# Binding ribosomal protein uS15: mutations at a charged helical surface

How can a protein grip a surface where nonpolar patches lie among many positive charges? This site on bacterial small ribosomal subunit protein uS15 is mostly helical, with leucines and isoleucines set among arginines, lysines and a glutamate. A binder must cover the hydrocarbon while accommodating the charges.

Target sequence: MNINKQEIISEFSDKPNDTGSSKVQIAILTKKIELLTKHVQKFKKDTSSRRGLLLMIERRRKLLSYIKKKNIEVYSEILSKLGLRK

Starting minibinder: SAAAAVMKEVREGGSPDEMKDKYVKEGKLEEDEAAVFRAFIISEDPDDPTDPAFLFLVAKVTGDEKARKEYEKKMEEAAAKANQ

Co-folded model of the target and the binder:
């Protein structure tokens, strides 16, 4: 599955800074997670993909936690833009 | 073992989908994590009942934080070896 990283960067990049970089990373991870979740549901014996998916979810959780500590308004914006639950 | 207990509960509950939805409703798993949990339960390949990814999820649903951290580390180590 192909992910259009340039489209994500243009939509989520504000300026080079810690918060802006983290927003792009979370957006990319979310798209990868969506695609890999569909893959895991279809190919139920692919244990390598299962492991990779769980690791991406954990990385996203850690980045979201970081943003929440730095700027709660940006955290809320990211959740809204990506359709994620609090 | 906690893994055996979780597998038994799913079998007695009758459906991997119902148990997956239960853990999401209880806030123990995110929906994407629950999809992986279901894939492990549905797998007709019992070769890997000790898979760190499955045991990580079992630790999450049973609240065993020490085990959760240990299995997360094991998953990271396996991914690092795959990149070599």
């Amino acid at each position: 599955m192909n992910i259009n990283k340039q489209e994500i960067i243009s939509e989520f990049s504000d300026k080079p800074n810690d918060t802006g970089s983290s927003k792009v990373q979370i957006a990319i991870l979310t798209k990868k997670i969506e695609l890999l979740t569909k893959h895991v549901q279809k190919f139920k014996k692919d244990t390598s993909s299962r492991r990779g998916l769980l690791l991406m979810i954990e990385r996203r959780r850690k980045l979201l936690s970081y943003i929440k500590k730095k700027n709660i308004e940006v955290y809320s914006e990211i959740l809204s833009k990506l359709g994620l639950r609090k | 073992s906690a893994a055996a207990a979780v597998m038994k509960e799913v079998r007695e509950g009758g459906s991997p989908d119902e148990m997956k939805d239960k853990y999401v409703k209880e806030g123990k798993l995110e929906e994407d994590e629950a999809a992986v949990f279901r894939a492990f339960i549905i797998s007709e390949d019992p070769d890997d009942p000790t898979d760190p990814a499955f045991l990580f999820l079992v630790a999450k649903v049973t609240g065993d934080e020490k085990a959760r951290k240990e299995y997360e580390k094991k998953m990271e180590e396996a991914a690092a070896k795959a990149n070599q």

All structures and outcomes here come from computation, and none has been measured. Each candidate mutates the running best, initially the starting minibinder, and is compared with it.

## F40Y and L57E

Q: Binder Phe40 rests against target Arg50, and Leu57 against target Leu54. Do F40Y and L57E make a better binder?

A: No, a far worse one is predicted, with no reliable binding arrangement. A charge beside target Leu54 is plausibly costly, though the tyrosine could also contribute.

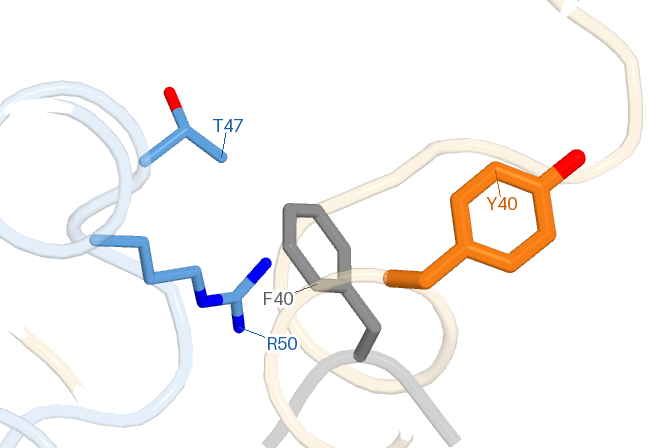
F40Y overlaid on the earlier pose near target Thr47 and Arg50, with the old side chain gray, the new one orange and target residues blue. The close-ups each come from a single predicted structure, whose polar contacts are dashed; the text counts only contacts that most of the models share.

## E33Q, D45E and E76D

Q: Binder Glu33 touches target Leu54 and Ile57 and pairs with Arg61, close to the like-charged Glu58. Asp45 grazes target Lys45, and Glu76 touches target Leu55. Are E33Q, D45E and E76D neutral together?

A: Yes, about neutral in the prediction, so the running best stays. Gln33 hydrogen-bonds to target Glu58, Glu45 pairs with target Arg50, and Asp76 hardly reaches target Lys62. The new interactions may offset those lost.

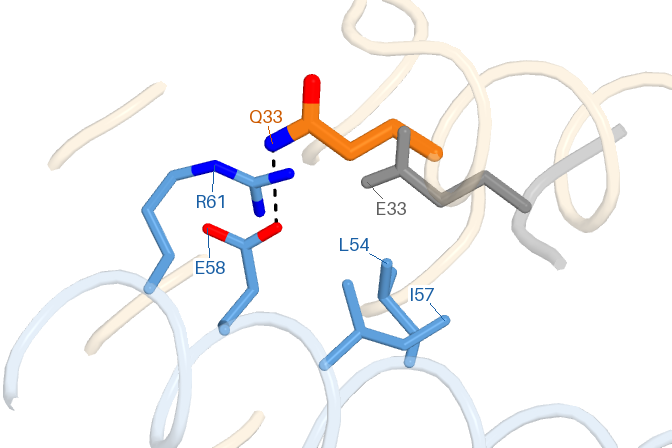
E33Q with target Leu54, Ile57, Glu58 and Arg61.

## A53M and E72D

Q: Binder Ala53 brushes target Arg51 and Leu54, while Glu72 lies against target Glu58 and pairs with Lys62. Imagine a version with A53M and E72D. How would its affinity compare?

A: Predicted affinity is much lower, and placement is uncertain. Methionine may crowd the interface, or the shorter aspartate may miss target Lys62.

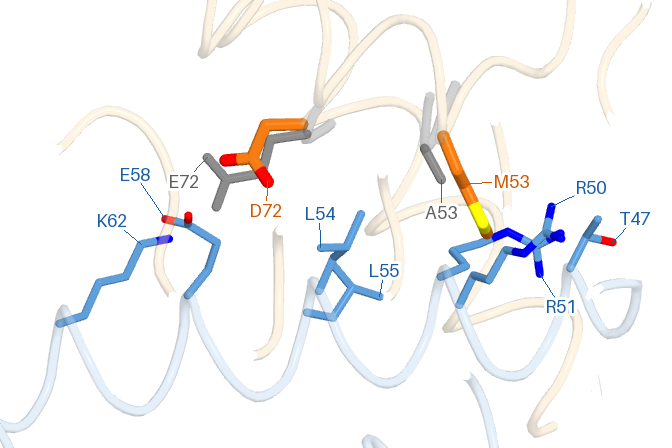
E72D and A53M overlaid on the earlier pose, near target Arg51, Leu54, Glu58 and Lys62.

## E30S and V36M

Q: Binder Glu30 forms salt bridges with target Arg60 and Arg61, and Val36 nestles against target Arg50, Leu53 and Leu54. How would you describe the impact of E30S and V36M?

A: Strongly negative, by prediction, with no dependable pose. Serine cannot form salt bridges, and methionine may overfill the valine's space.

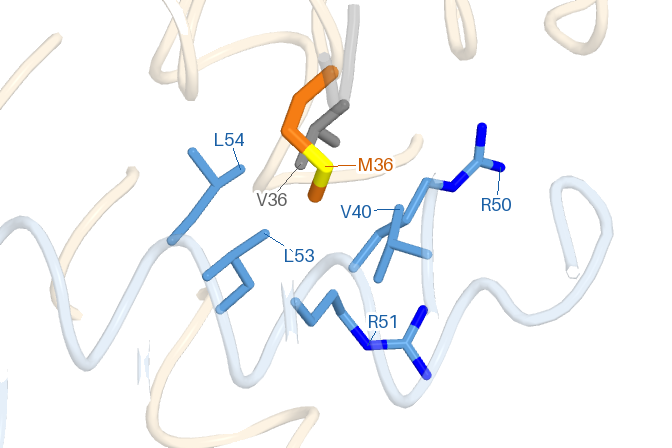
V36M among target Arg50, Leu53 and Leu54.

## E30V, D51V and E76D

Q: Binder Glu30 pairs with target Arg60 and Arg61, Asp51 skims target Thr47, and Glu76 touches target Leu55. Statement: E30V, D51V and E76D would impair recognition. True?

A: True; predicted recognition is severely impaired, and no convincing complex emerges. Since E76D appeared in a neutral candidate, removing the other two acids is the likelier cause.

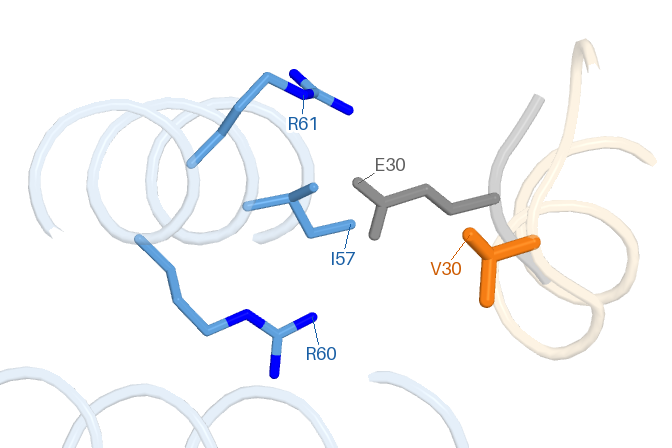
E30V overlaid on the earlier pose beside target Ile57, Arg60 and Arg61.

## D32S and F40L

Q: Binder Asp32 touches target Ile33 and hydrogen-bonds to Thr37, while Phe40 leans on target Arg50. Do D32S and F40L make a better binder?

A: No, predicted binding is about the same, and neither is kept. Ser32 preserves the hydrogen bond and Leu40 the packing, suggesting that neither the charge nor the ring is essential.

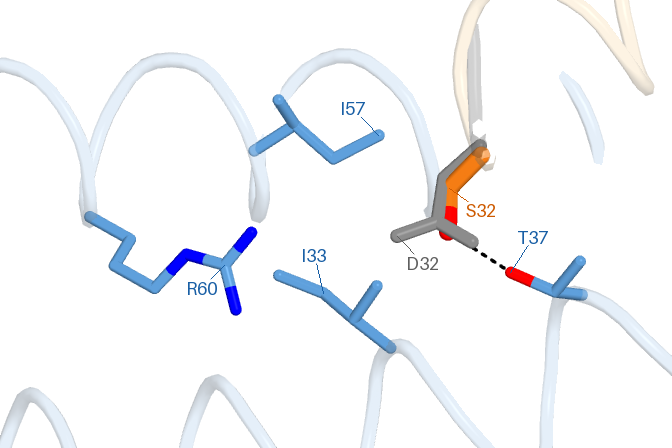
D32S near target Ile33 and Thr37.

## E30K, D32G and E72A

Q: Binder Glu30 pairs with target Arg60 and Arg61, Asp32 hydrogen-bonds to target Thr37, and Glu72 pairs with target Lys62. Are E30K, D32G and E72A neutral together?

A: No, they are predicted to be highly detrimental, leaving the binding mode unresolved. Three acids disappear and a lysine would face arginines, so charge mismatch is a likely cause.

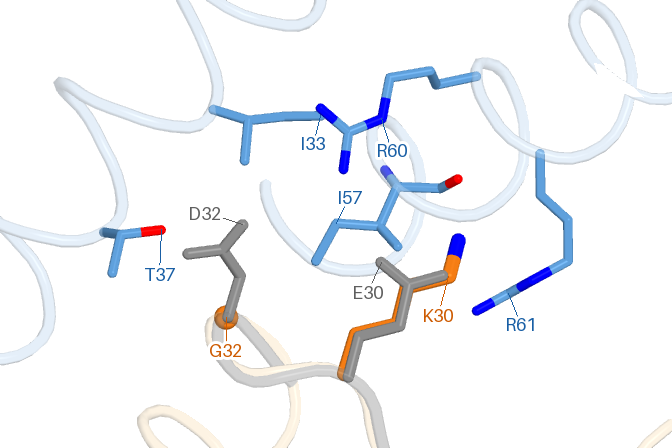
D32G and E30K overlaid on the earlier pose near target Thr37, Arg60 and Arg61.

## E33A, F37L and F40R

Q: Binder Glu33 contacts target Leu54, Ile57 and Arg61, Phe37 has no consistent partner, and Phe40 meets target Arg50. How would affinity compare with E33A, F37L and F40R?

A: Computed affinity is far lower, without a trustworthy pose. Arg40 may repel target Arg50, while alanine offers neither the reach nor the polarity of glutamate.

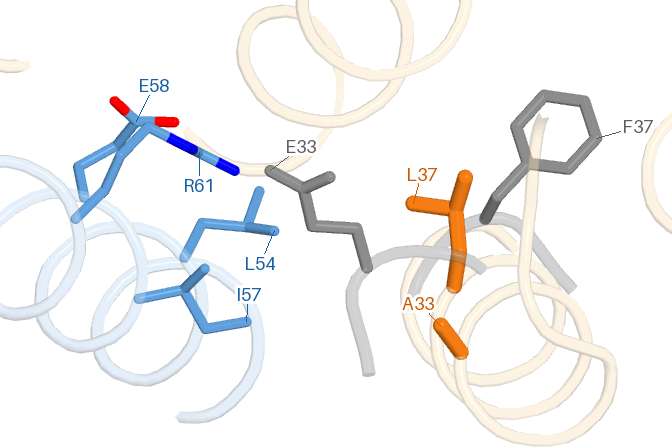
E33A and F37L overlaid on the earlier pose, with target Leu54, Ile57, Glu58 and Arg61.

## D32W, V36L and R38W

Q: Binder Asp32 hydrogen-bonds to target Thr37, Val36 sits against target Arg50, Leu53 and Leu54, and Arg38 lies near the like-charged target Lys44. What is the impact of D32W, V36L and R38W?

A: Very negative, most likely: the prediction finds no credible fit. All three side chains grow, so crowding may outweigh any relief of repulsion.

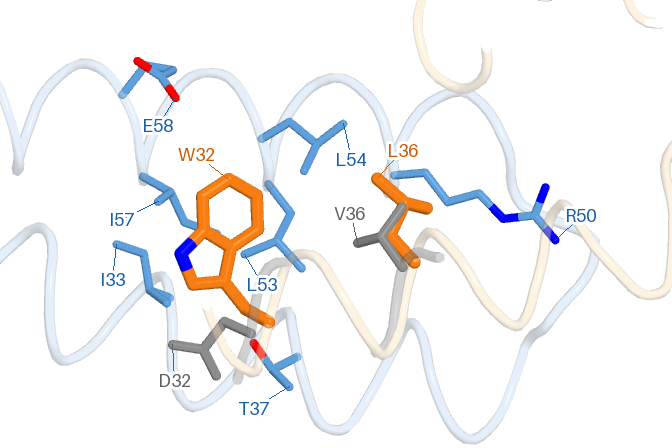
D32W and V36L overlaid on the earlier pose near target Ile33, Thr37, Leu53 and Leu54.

## A35T

Q: Binder Ala35 only just reaches target Thr37 and Gln41. Statement: A35T would impair recognition. True?

A: Not true; predicted recognition improves, and this becomes the running best. Thr35 packs against both target residues, probably because its branched side chain fills a gap left by alanine.

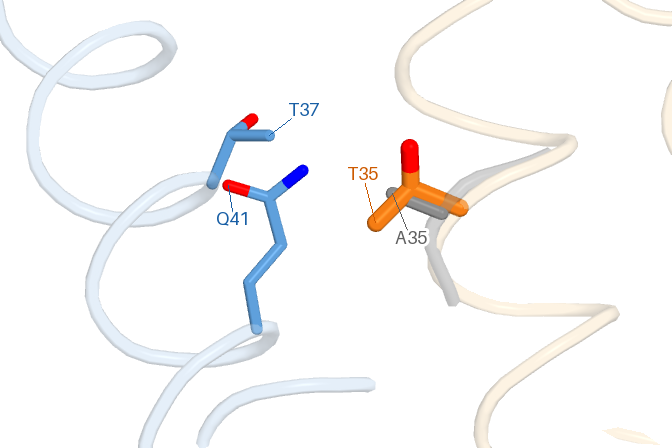
A35T beside target Thr37 and Gln41.

## A39N and K60E

Q: Binder Ala39 makes a backbone hydrogen bond to target Arg50. Lys60 pairs with target Glu58 but lies near Arg61. Do A39N and K60E make a better binder?

A: No, a much worse one in the prediction. Asn39 touches target Gln41 and Glu60 pairs with target Arg61, but the binder shifts and its Glu30 loses both salt bridges. The new acid may compete for that arginine.

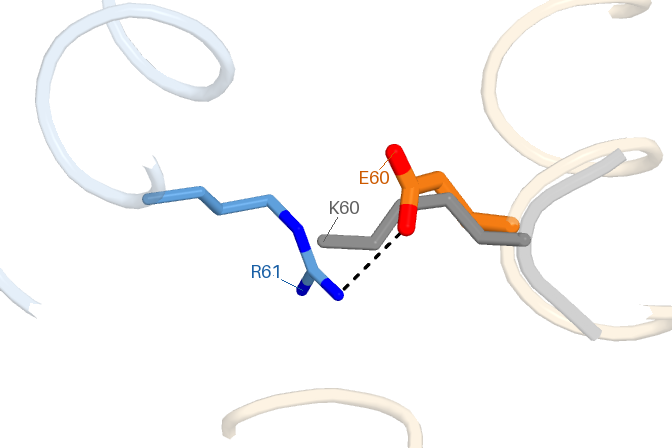
K60E beside target Arg61, with the old binder overlaid on the new pose.

## G27N, A39N and A79L

Q: Binder Gly27 has no lasting contact, Ala39 bonds to target Arg50 through its backbone, and Ala79 grazes target Arg51 and Leu55. Are G27N, A39N and A79L neutral together?

A: No, they are predicted to be beneficial, and all three join the running best. Asn27 hydrogen-bonds to target Arg85, Asn39 meets target Lys44, and Leu79 covers target Ser48 and Arg51. Broader coverage may explain the gain, though no mutation is isolated.

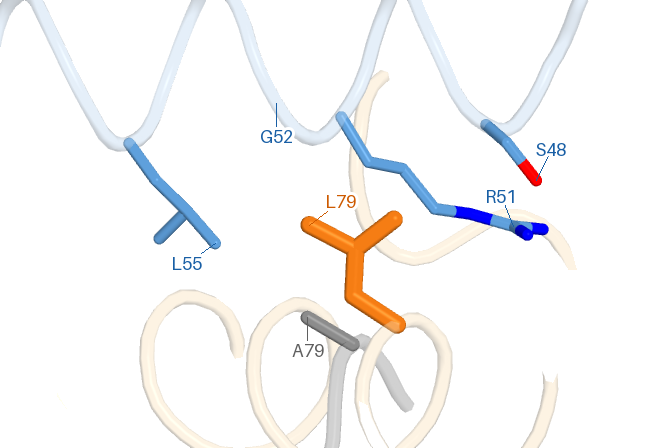
A79L near target Ser48, Arg51 and Leu55.

## E30Q, D32M and L79E

Q: Binder Glu30 pairs with target Arg60 and Arg61, Asp32 hydrogen-bonds to target Thr37, and Leu79 covers target Ser48 and Arg51. Imagine adding E30Q, D32M and L79E. How would affinity compare?

A: Expected affinity is lower. Glu79 gains a salt bridge to target Arg51, but binder Asp51 loses its own. Gln30 only brushes the arginines, and Met32 touches target Thr37 without hydrogen bonding. These losses apparently outweigh the gain.

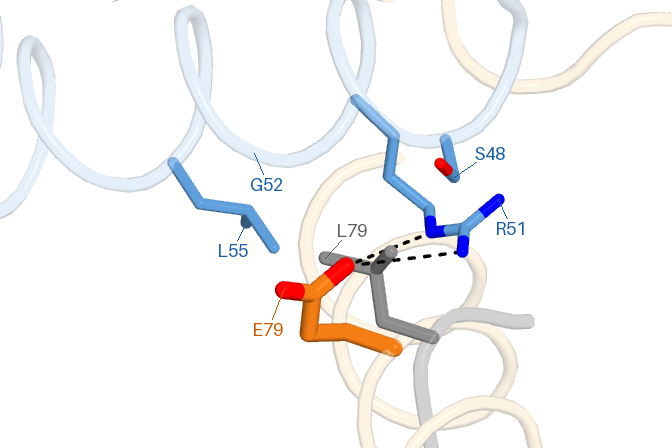
L79E near target Ser48, Arg51 and Leu55.

## T35V and F40L

Q: Binder Thr35 now touches target Gln41, and Phe40 still lies on target Arg50. How would you describe the impact of T35V and F40L?

A: Positive, the prediction suggests, and both are carried forward. Val35 contacts target Thr37 as well as Gln41, while Leu40 stays on target Arg50. Valine resembles threonine without the hydroxyl, so shape probably matters here, though leucine may share the credit.

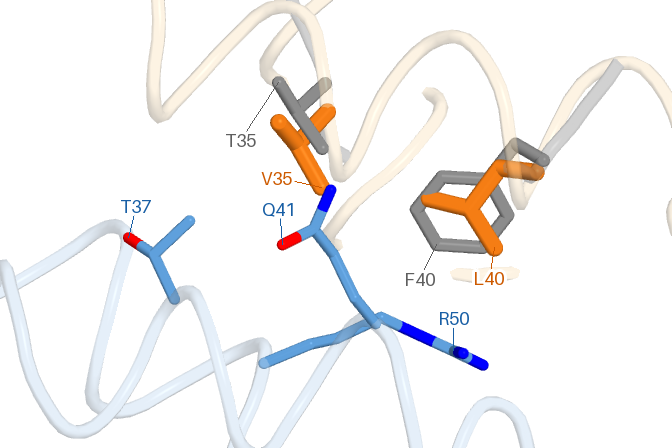
T35V and F40L with target Thr37, Gln41 and Arg50.

## K8R and K60E

Q: Binder Lys8 makes no steady contact, while Lys60 pairs with target Glu58 near Arg61. Statement: K8R and K60E would impair recognition. True?

A: True; modelled recognition drops sharply, and no clear pose remains. K60E is the likelier cause, having now appeared in two large losses. An acid may fit poorly so near target Glu58.

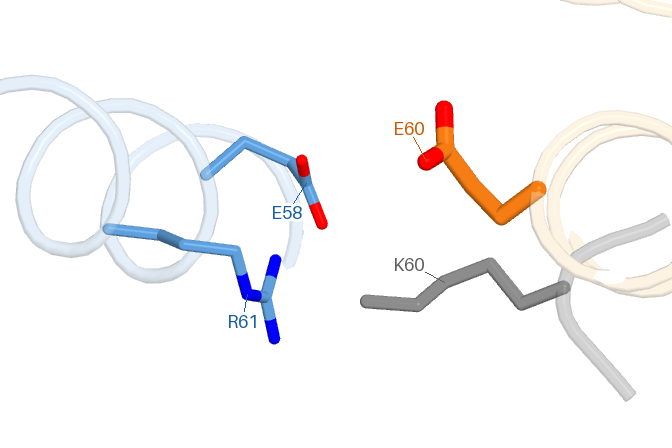
K60E overlaid on the earlier pose near target Glu58 and Arg61.

## P49Q, F56Y and A80E

Q: Binder Phe56 lies against target Leu54 and Glu58, while Pro49 and Ala80 have no regular partners. Do P49Q, F56Y and A80E make a better binder?

A: Yes, in the prediction, and all three enter the running best. Tyr56 stays on target Leu54 and hydrogen-bonds to Glu58, which loses its salt bridge to binder Lys60. The hydroxyl plausibly helps, but Gln49 and Glu80, still without steady contacts, could act indirectly. Binder Asp48 also gains a salt bridge to target Arg50.

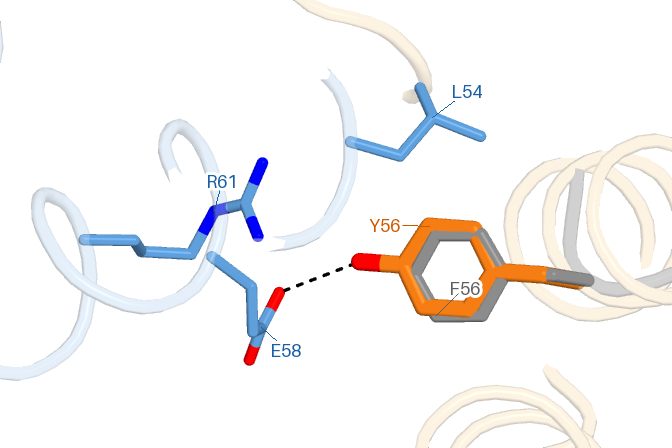
F56Y with target Leu54, Glu58 and Arg61.

## E30N, V35E and R68L

Q: Binder Glu30 pairs with target Arg60 and Arg61, Val35 touches target Thr37 and Gln41, and Arg68 pairs with target Glu58. Are E30N, V35E and R68L neutral together?

A: No, their predicted effect is severely detrimental. The binder shifts, Asn30 and Leu68 have no stable partners, and Glu35 scarcely reaches target Lys62. Losing salt bridges and packing together probably dislodges it.

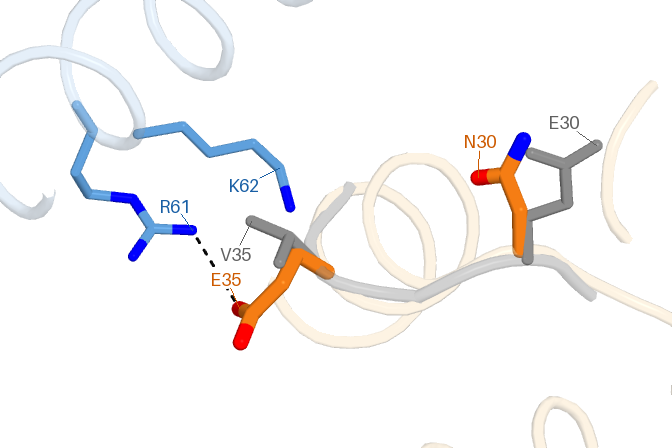
E30N and V35E with target Arg61 and Lys62, the old binder overlaid on the new pose.

## What the predictions favor

The best design carries G27N, A35V, A39N, F40L, P49Q, F56Y, A79L and A80E. It is predicted to bind far better than the start, with a confidently modelled interface.

Its sequence: SAAAAVMKEVREGGSPDEMKDKYVKENKLEEDEAVVFRNLIISEDPDDQTDPAFLYLVAKVTGDEKARKEYEKKMEEALEKANQ

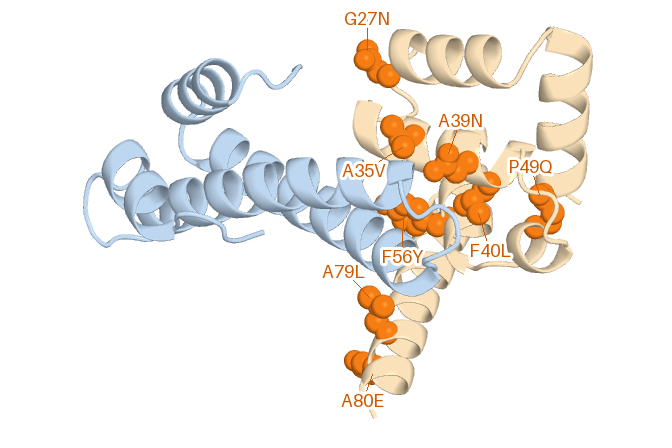
The final complex, with the target pale blue, the binder pale orange and mutated side chains as orange spheres.

The predictions favor nonpolar packing surrounded by matched charges. Binder Val36, Tyr56, Leu57 and Met75 cover target Leu54, with the tyrosine also hydrogen-bonding to Glu58. Binder position 35 suits a small branched side chain, and leucines at 40 and 79 lie against target Arg50 and Arg51. Position 32 appears to suit a small hydrogen-bonding residue facing target Thr37.

Among the charges, binder Glu30 and Glu33 engage target Arg61, with Glu30 also reaching Arg60. Binder Asp48 and Asp51 engage target Arg50, Glu72 meets target Lys62, and Arg68 meets target Glu58.

The predictions discourage replacing binder Glu30, enlarging Val36, or putting an acid at 57 or 60. Each was tried only alongside other mutations, so these cautions remain inferences.